# Fitting a nanobody to a GntR-type helix-turn-helix domain

The target was an HTH gntR-type domain-containing protein from Eubacteriales. Its site mixes exposed aliphatic side chains with small hydroxyl groups and long, positively charged residues. A binder has to cover the greasy parts without burying polar groups that lack a partner.

Target sequence: MNIILDTESNISIYEQIVKSIKNSIIQEEIMPGDLLPSIRSLARDLQISVITTKRAYEELEKEGLIYSVQGKGFYVKEPNRQKLREEQLKDFENNFESLINEGKKLELTLEDMQDILKTLYEGR

Starting nanobody (VHH): QVQLQESGGGLVQAGGSLRLSCAASGNTSSIYDMGWYRQAPGKEREFVAGIFKTIADYADSVKGRFTISRDNAKNTVYLQMNSLKPEDTAVYYCAAILDDSDDPYWGQGTQVTVSS

The predicted pose of the binder on its target:
Amino acid sequence: MNIILDTESNISIYEQIVKSIKNSIIQEEIMPGDLLPSIRSLARDLQISVITTKRAYEELEKEGLIYSVQGKGFYVKEPNRQKLREEQLKDFENNFESLINEGKKLELTLEDMQDILKTLYEGR
Amino acid sequence: QVQLQESGGGLVQAGGSLRLSCAASGNTSSIYDMGWYRQAPGKEREFVAGIFKTIADYADSVKGRFTISRDNAKNTVYLQMNSLKPEDTAVYYCAAILDDSDDPYWGQGTQVTVSS
Repeated sequence: MNIILDTESNISIYEQIVKSIKNSIIQEEIMPGDLLPSIRSLARDLQISVITTKRAYEELEKEGLIYSVQGKGFYVKEPNRQKLREEQLKDFENNFESLINEGKKLELTLEDMQDILKTLYEGR
Repeated sequence: QVQLQESGGGLVQAGGSLRLSCAASGNTSSIYDMGWYRQAPGKEREFVAGIFKTIADYADSVKGRFTISRDNAKNTVYLQMNSLKPEDTAVYYCAAILDDSDDPYWGQGTQVTVSS
């Protein structure tokens, strides 16, 4: 699990941590039952506030992605795969819309964009 | 043992500004980081801002309007609150995280009231 923070982003630091851990779970880089770093260990590794890191773990627990075990720490929980897939598709659609808008600024027509999409999809 | 003393609260019109201060005293060498929480009537205490060294983080509802800063030499943390809204009305609590626990030590709180 590798977390890279952008302190100049519009996205709050705790939200960046949440998204990074969520992505690690989705990509199966960490598995259900895996032990996460302690709040303090992660805060020290990232050189950020324990308050921020604690907030991130609380949000992940609220979303049902991790759970706490007293005296042991936080563990990865089996995710709701249907909900995660729906979220991934929504994110894909948002990114795709952004690219379409950029294409319109370059004065690409629908036909131009369809040709590009077919070429990229079939050619990889 | 650490003591936290908040100051700077009060009554202000919507769109106004306030600056909160929290001075830490006692065994301040045990403080890892500091931050601010708030509690509106009938609601749970919620995160507002946290700071470690120069890296700050904010709740979405205050980002862009509030700024947290810390004077390590004085063991004091500040919260500059701009563009205040009636929904910012709450008791604001200073929080400190000590080396021996992830649970915050709390100050006594300072009331901020924003009238429309």

All structures and binding effects here were computed, not measured. Numbering is sequential along each chain and follows no antibody scheme.

## Trial 1: K53P/I97L/D99E/D103S

Binder K53 in CDR2 hydrogen-bonded to target Q47. In CDR3, I97 packed against target V50 and I51, D99 grazed target R40 and R44, and D103 formed a salt bridge with target K54.

Predicted binding was greatly reduced, and no reliable pose emerged. Losing both the lysine's donor and the aspartate's charge may have contributed.

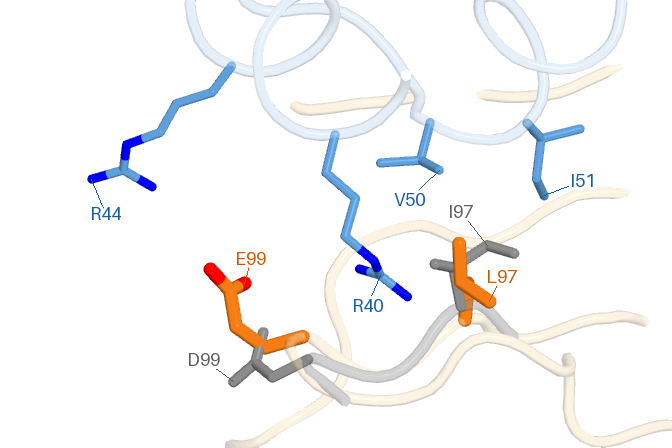
I97L and D99E near target R40, R44, V50 and I51, with old side chains gray, new ones orange and target residues blue. Here and below, any dashes link polar atoms that lie close in one sampled model; the text follows the consensus of the predictions, so the two can differ.

## Trial 2: I97L/P104Y

Both substitutions lay in CDR3, where I97 covered target V50 and I51 and P104 only brushed target K54.

The variant was a poorer predicted binder. Its placement was uncertain, so contacts could not explain why.

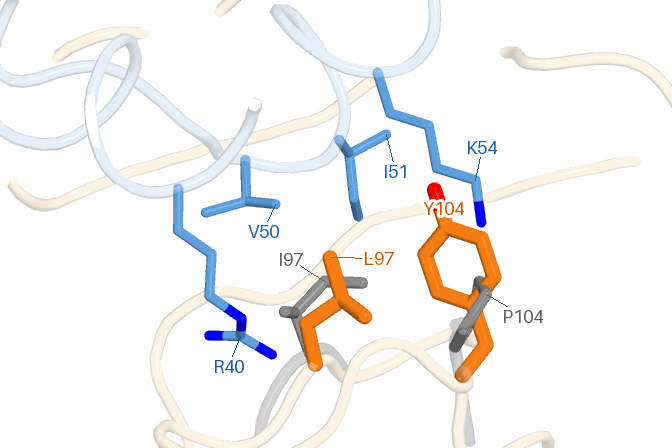
I97L and P104Y with target R40, V50, I51 and K54.

## Trial 3: D33H/I51F/L98I/D99I

D33 in CDR1 hydrogen-bonded to target S49 and the backbone of target V50. The backbone of L98 bonded to target R40, while binder I51 and D99 were marginal contacts.

Predicted binding fell sharply, with no dependable pose. Histidine may have been unable to replace the compact aspartate as an acceptor.

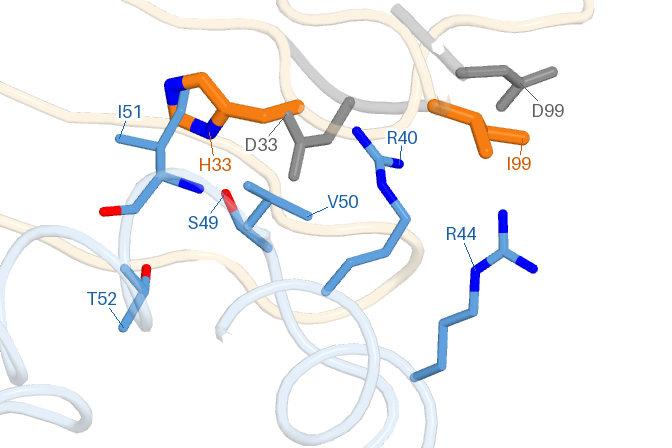
D33H and D99I, overlaid on the earlier pose, near target R40, R44, S49 and V50.

## Trial 4: Y32G/I55L/I97N

Y32 in CDR1 rested on target R44 and V50, I55 in CDR2 on target T7, and I97 on target V50 and I51.

This was a poorer predicted binder, without a settled pose. Glycine and asparagine plausibly removed nonpolar cover from target V50.

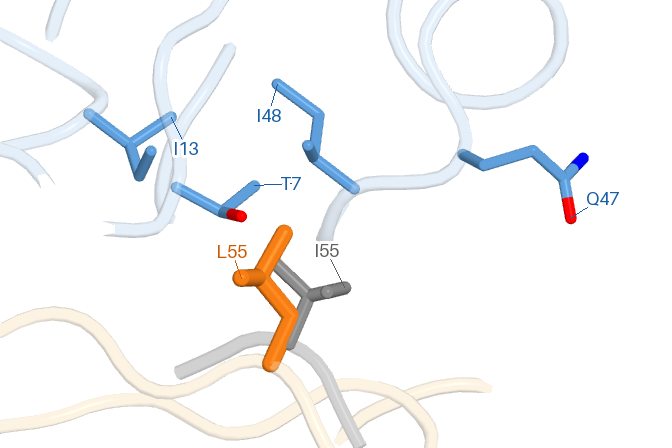
I55L with target T7, I13, Q47 and I48.

## Trial 5: Y32D/D103W

Binder Y32 lay against target R44 and V50, and D103 paired with target K54.

Predicted binding was reduced and the pose uncertain. Trading an aromatic contact for a charge, and a salt bridge for bulk, could each have been costly.

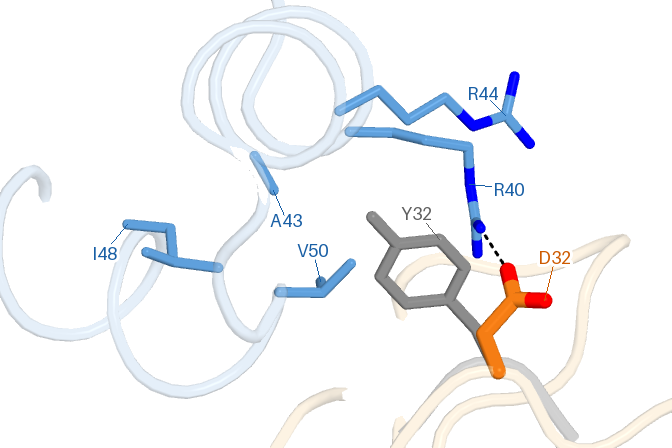
Y32D with target R40, R44 and V50.

## Trial 6: G35S/I51L/D99F/D103F

Binder G35, I51 and D99 made only glancing contacts, whereas D103 held the salt bridge to target K54.

The result was a much poorer predicted binder that could not be reliably placed. Replacing two acids with phenylalanines may have weakened attraction to this basic surface.

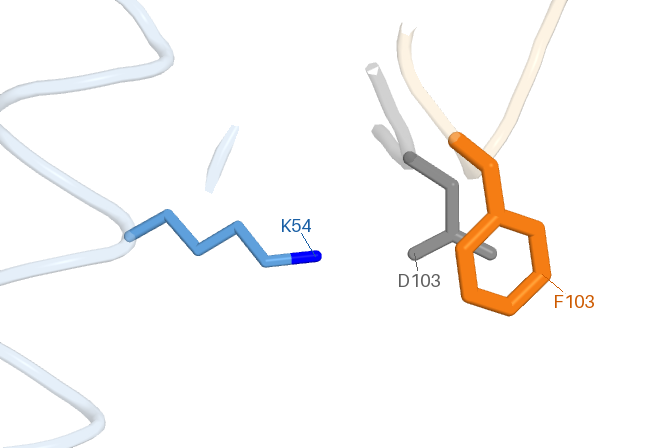
D103F, overlaid on the earlier pose, beside target K54.

## Trial 7: D33I/D102W

D33 bonded to target S49 and the V50 backbone. D102 in CDR3 touched target I39 and V50 and formed a salt bridge with target R40.

Predicted binding dropped steeply, leaving no trustworthy pose. Neither replacement could reproduce a carboxylate's interactions, a likely cause.

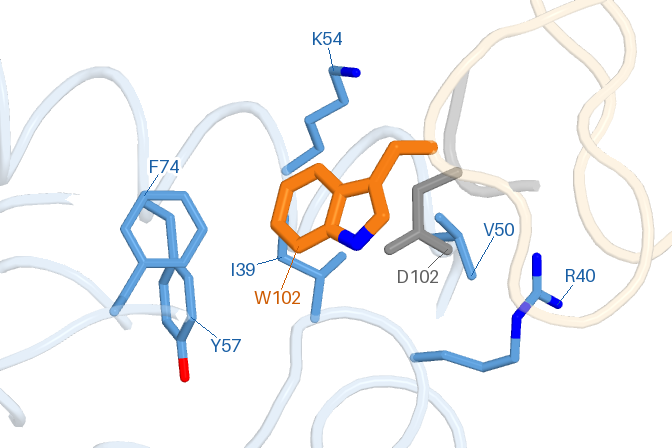
D102W, overlaid on the earlier pose, near target I39, R40, V50 and K54.

## Trial 8: I51H/D57K/D102V

Binder I51 skimmed target S49, and D102 paired with target R40. D57 in CDR2 touched target S12, I13 and T52 and hydrogen-bonded to the backbone of target I13 and Y14.

The variant was a far poorer predicted binder, with an unresolved pose. Lysine cannot accept bonds from backbone amides, and valine cannot pair with arginine; either might have mattered.

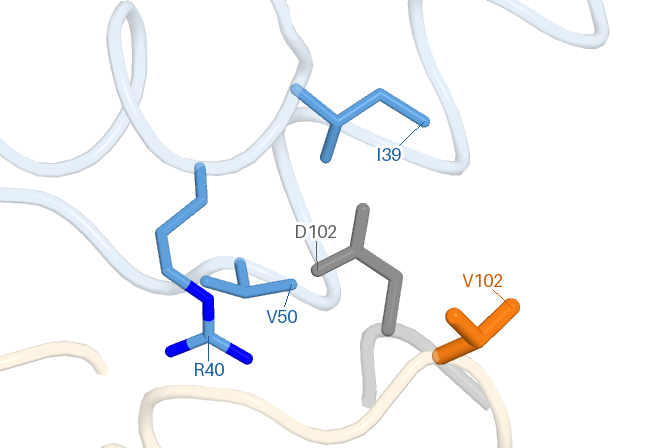
D102V, overlaid on the earlier pose, with target I39, R40 and V50.

## Trial 9: Y32F/D57N/D103E

These conservative substitutions altered the binder's contacts with target R44 and V50 (Y32), the I13–Y14 backbone (D57) and K54 (D103).

Predicted binding was greatly reduced, and no convincing pose remained. Asparagine is a weaker acceptor than aspartate, which may explain part of the loss, though its effect was not isolated.

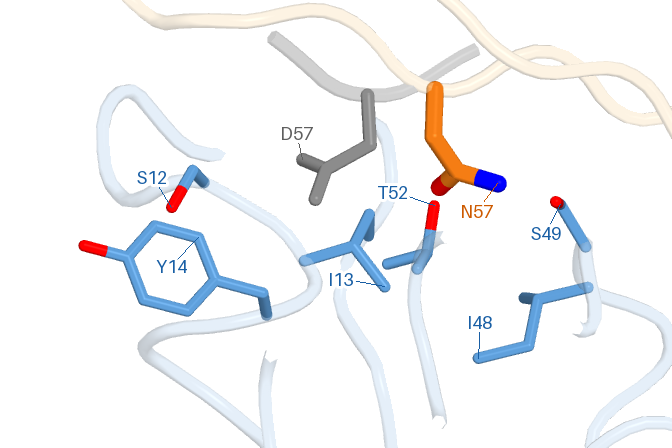
D57N with target S12, I13, Y14 and T52.

## Trial 10: M34R/G50D/I97L/P104Y

G50 in CDR2 had no persistent contact, and M34 in CDR1 grazed target I51. I97 covered target V50 and I51, and P104 brushed target K54.

Predicted binding improved, and this became the best design so far. Binder D50 hydrogen-bonded to target S49 and to both the side chain and backbone of target T52. Y104 packed on target I51 and K54, L97 kept the old packing, and R34 stayed peripheral. The D103 salt bridge disappeared.

Since I97L/P104Y alone had reduced predicted binding, adding M34R/G50D made the difference. D50 was the likelier contributor, offering a short acceptor to a cluster of donors.

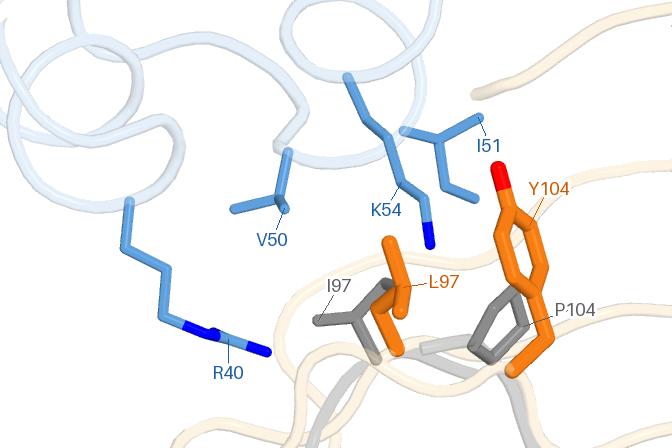
I97L and P104Y with target R40, V50, I51 and K54.

## Trial 11: K53V/D102Y/Y104D

In the best design so far, K53 bonded to target Q47, D102 engaged target R40 and K54, and Y104 lay across target I51 and K54.

This was a much poorer predicted binder, lacking a credible pose. Losing two polar side-chain contacts and the aromatic cover together was probably too much.

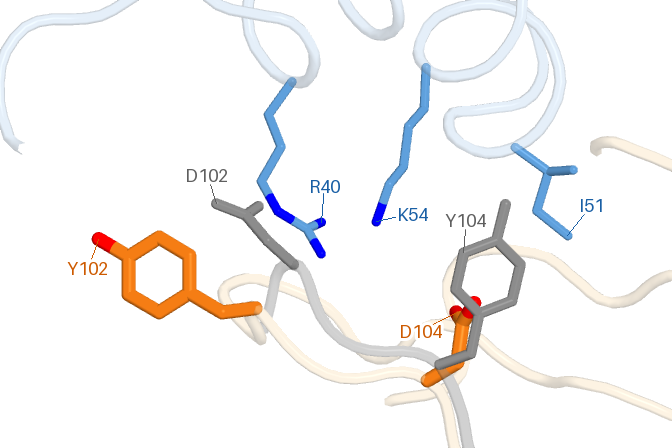
D102Y and Y104D, overlaid on the earlier pose, with target R40, I51 and K54.

## Trial 12: Y32M/D50I/I55Y/S101D

Binder Y32 contacted target R44 and I48 through V50, D50 bonded to target S49 and T52, and I55 touched target T7. The backbone of S101 bonded to target R40.

Predicted binding was reduced. M32 lost steady contact, and binder I50 packed on target I51 but made no hydrogen bonds. D101 kept its backbone bond. Y55 reached target I13, I48, S49 and T52, but apparently could not offset the losses, which included K53's bond to target Q47.

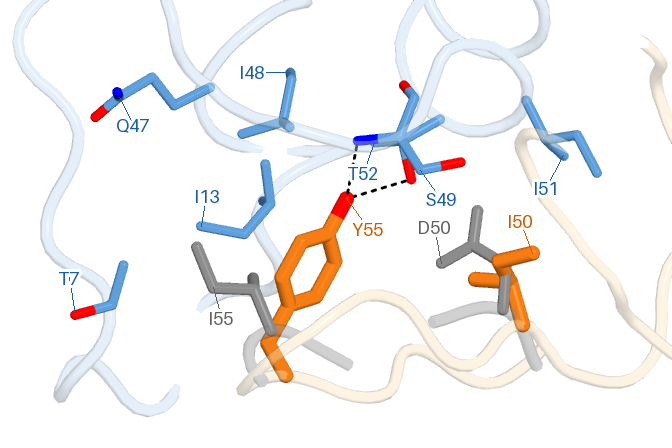
I55Y and D50I with target I13, I48, S49, I51 and T52.

## Trial 13: F52G/A56T

In CDR2, F52 packed against target Q47, I48 and S49, while A56 made no lasting contact.

The variant was a better predicted binder and was carried forward. G52 and T56 only grazed the target, but K53 now packed on target Q47 and bonded to it backbone to backbone. D33 lost two hydrogen bonds. Removing the ring may have let the two backbones approach, although T56 could also have shaped the loop.

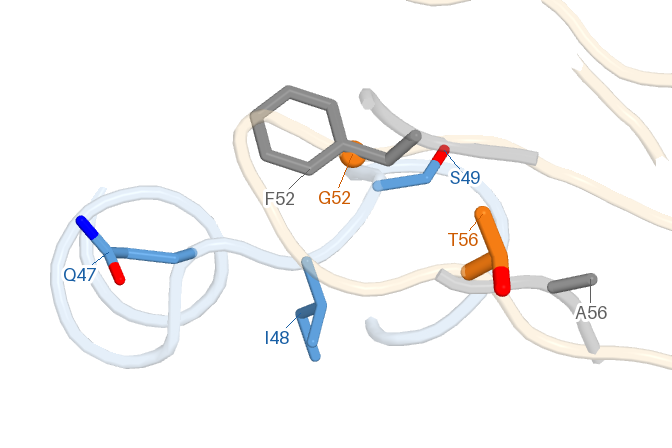
F52G and A56T with target Q47, I48 and S49.

## Trial 14: S29F/Y58E/L97V

Binder S29 had no steady contact, Y58 skimmed target S12, and L97 packed on target V50, I51 and K54.

Predicted binding improved, making this the best design so far. F29 stayed clear of the target, E58 remained marginal, and V97 touched only target V50 and I51. Y32 lost a contact with target R40. These contacts did not explain the gain.

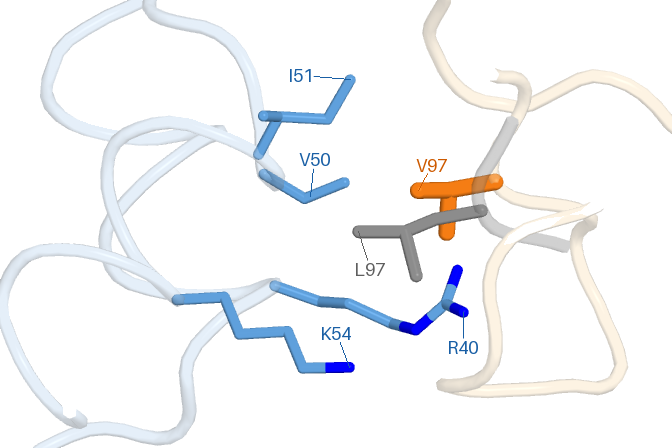
L97V with target R40, V50, I51 and K54.

## Trial 15: G52M/D57Y/L98E

Binder G52 sat lightly against target Q47 through S49, D57 bonded to the target's I13–Y14 backbone, and L98's backbone bonded to target R40.

Predicted binding was far weaker, with no reliable pose. Like the other replacements for D57, tyrosine lacked the carboxylate that seemed to suit those amides. Methionine may also have crowded the loop.

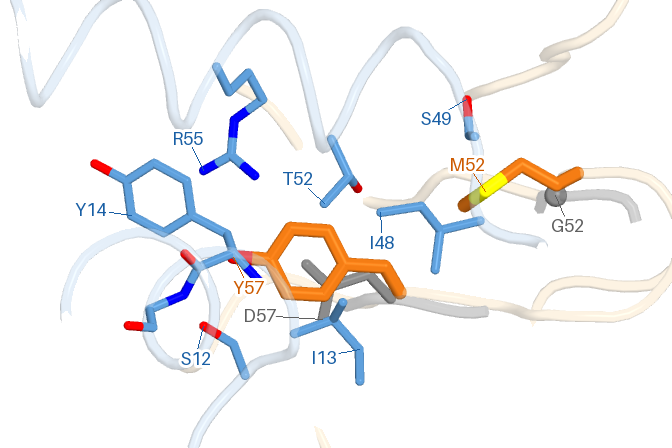
D57Y and G52M, overlaid on the earlier pose, near target I13, Y14, I48 and S49.

## Trial 16: G35R/I55R/L98E/Y104Q

Binder G35 grazed target I51, and I55 packed on target T7, I13 and I48, with a backbone bond to Q47. L98's backbone bonded to target R40, and Y104 covered target I51 and K54.

The variant was a much poorer predicted binder and adopted a different pose. Binder R35 bonded to the backbone of target A43 and I48, Q104 bonded to that of target Q47, and E98 grazed target S49. Binder R55 lay near the like charge of target R40. Bulky arginines and lost nonpolar packing probably disfavored the original arrangement.

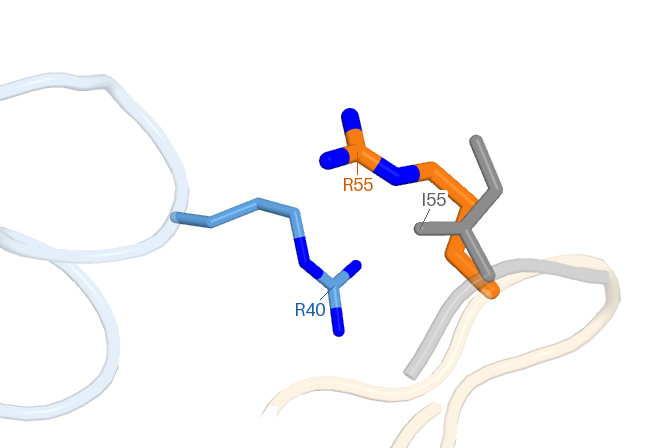
I55R near target R40, with the old binder overlaid on the new pose.

## The overall best design

Trial 14 gave the best design, carrying S29F/M34R/G50D/F52G/A56T/Y58E/I97V/P104Y relative to the start. It was a far better predicted binder, with a confidently modelled interface.

Final sequence: QVQLQESGGGLVQAGGSLRLSCAASGNTFSIYDRGWYRQAPGKEREFVADIGKTITDEADSVKGRFTISRDNAKNTVYLQMNSLKPEDTAVYYCAAVLDDSDDYYWGQGTQVTVSS

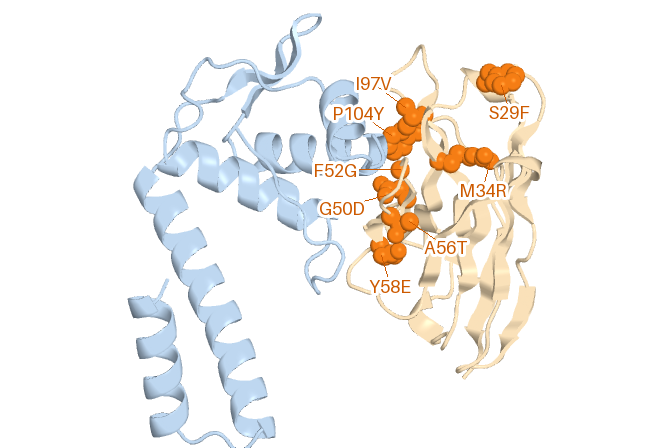
The final complex, with the target pale blue, the binder pale orange and side chains that differ from the start as orange spheres.

## What this target wants

The predictions favored nonpolar cover for target V50 and I51, supplied by a compact aliphatic residue at binder position 97 and aromatics at 32, 104 and framework positions 37 and 47. Around that patch they favored short acidic side chains: binder D33 at the target V50 backbone, D50 at target T52, and D57 at the target I13–Y14 backbone.

They also favored CDR2 lying close to target Q47, with glycine at binder position 52, backbone bonds from 53 through 55, and I55 packing on target T7, I13 and I48. CDR3 met target R40 and K54 largely through backbone bonds, and the D103 salt bridge was dispensable.

The predictions argued against replacing binder D33, D50, D57 or D102, stripping the rings from 32 or 104, or putting arginines at 35 and 55. Because substitutions always came in groups, these preferences remain inferences about any single position.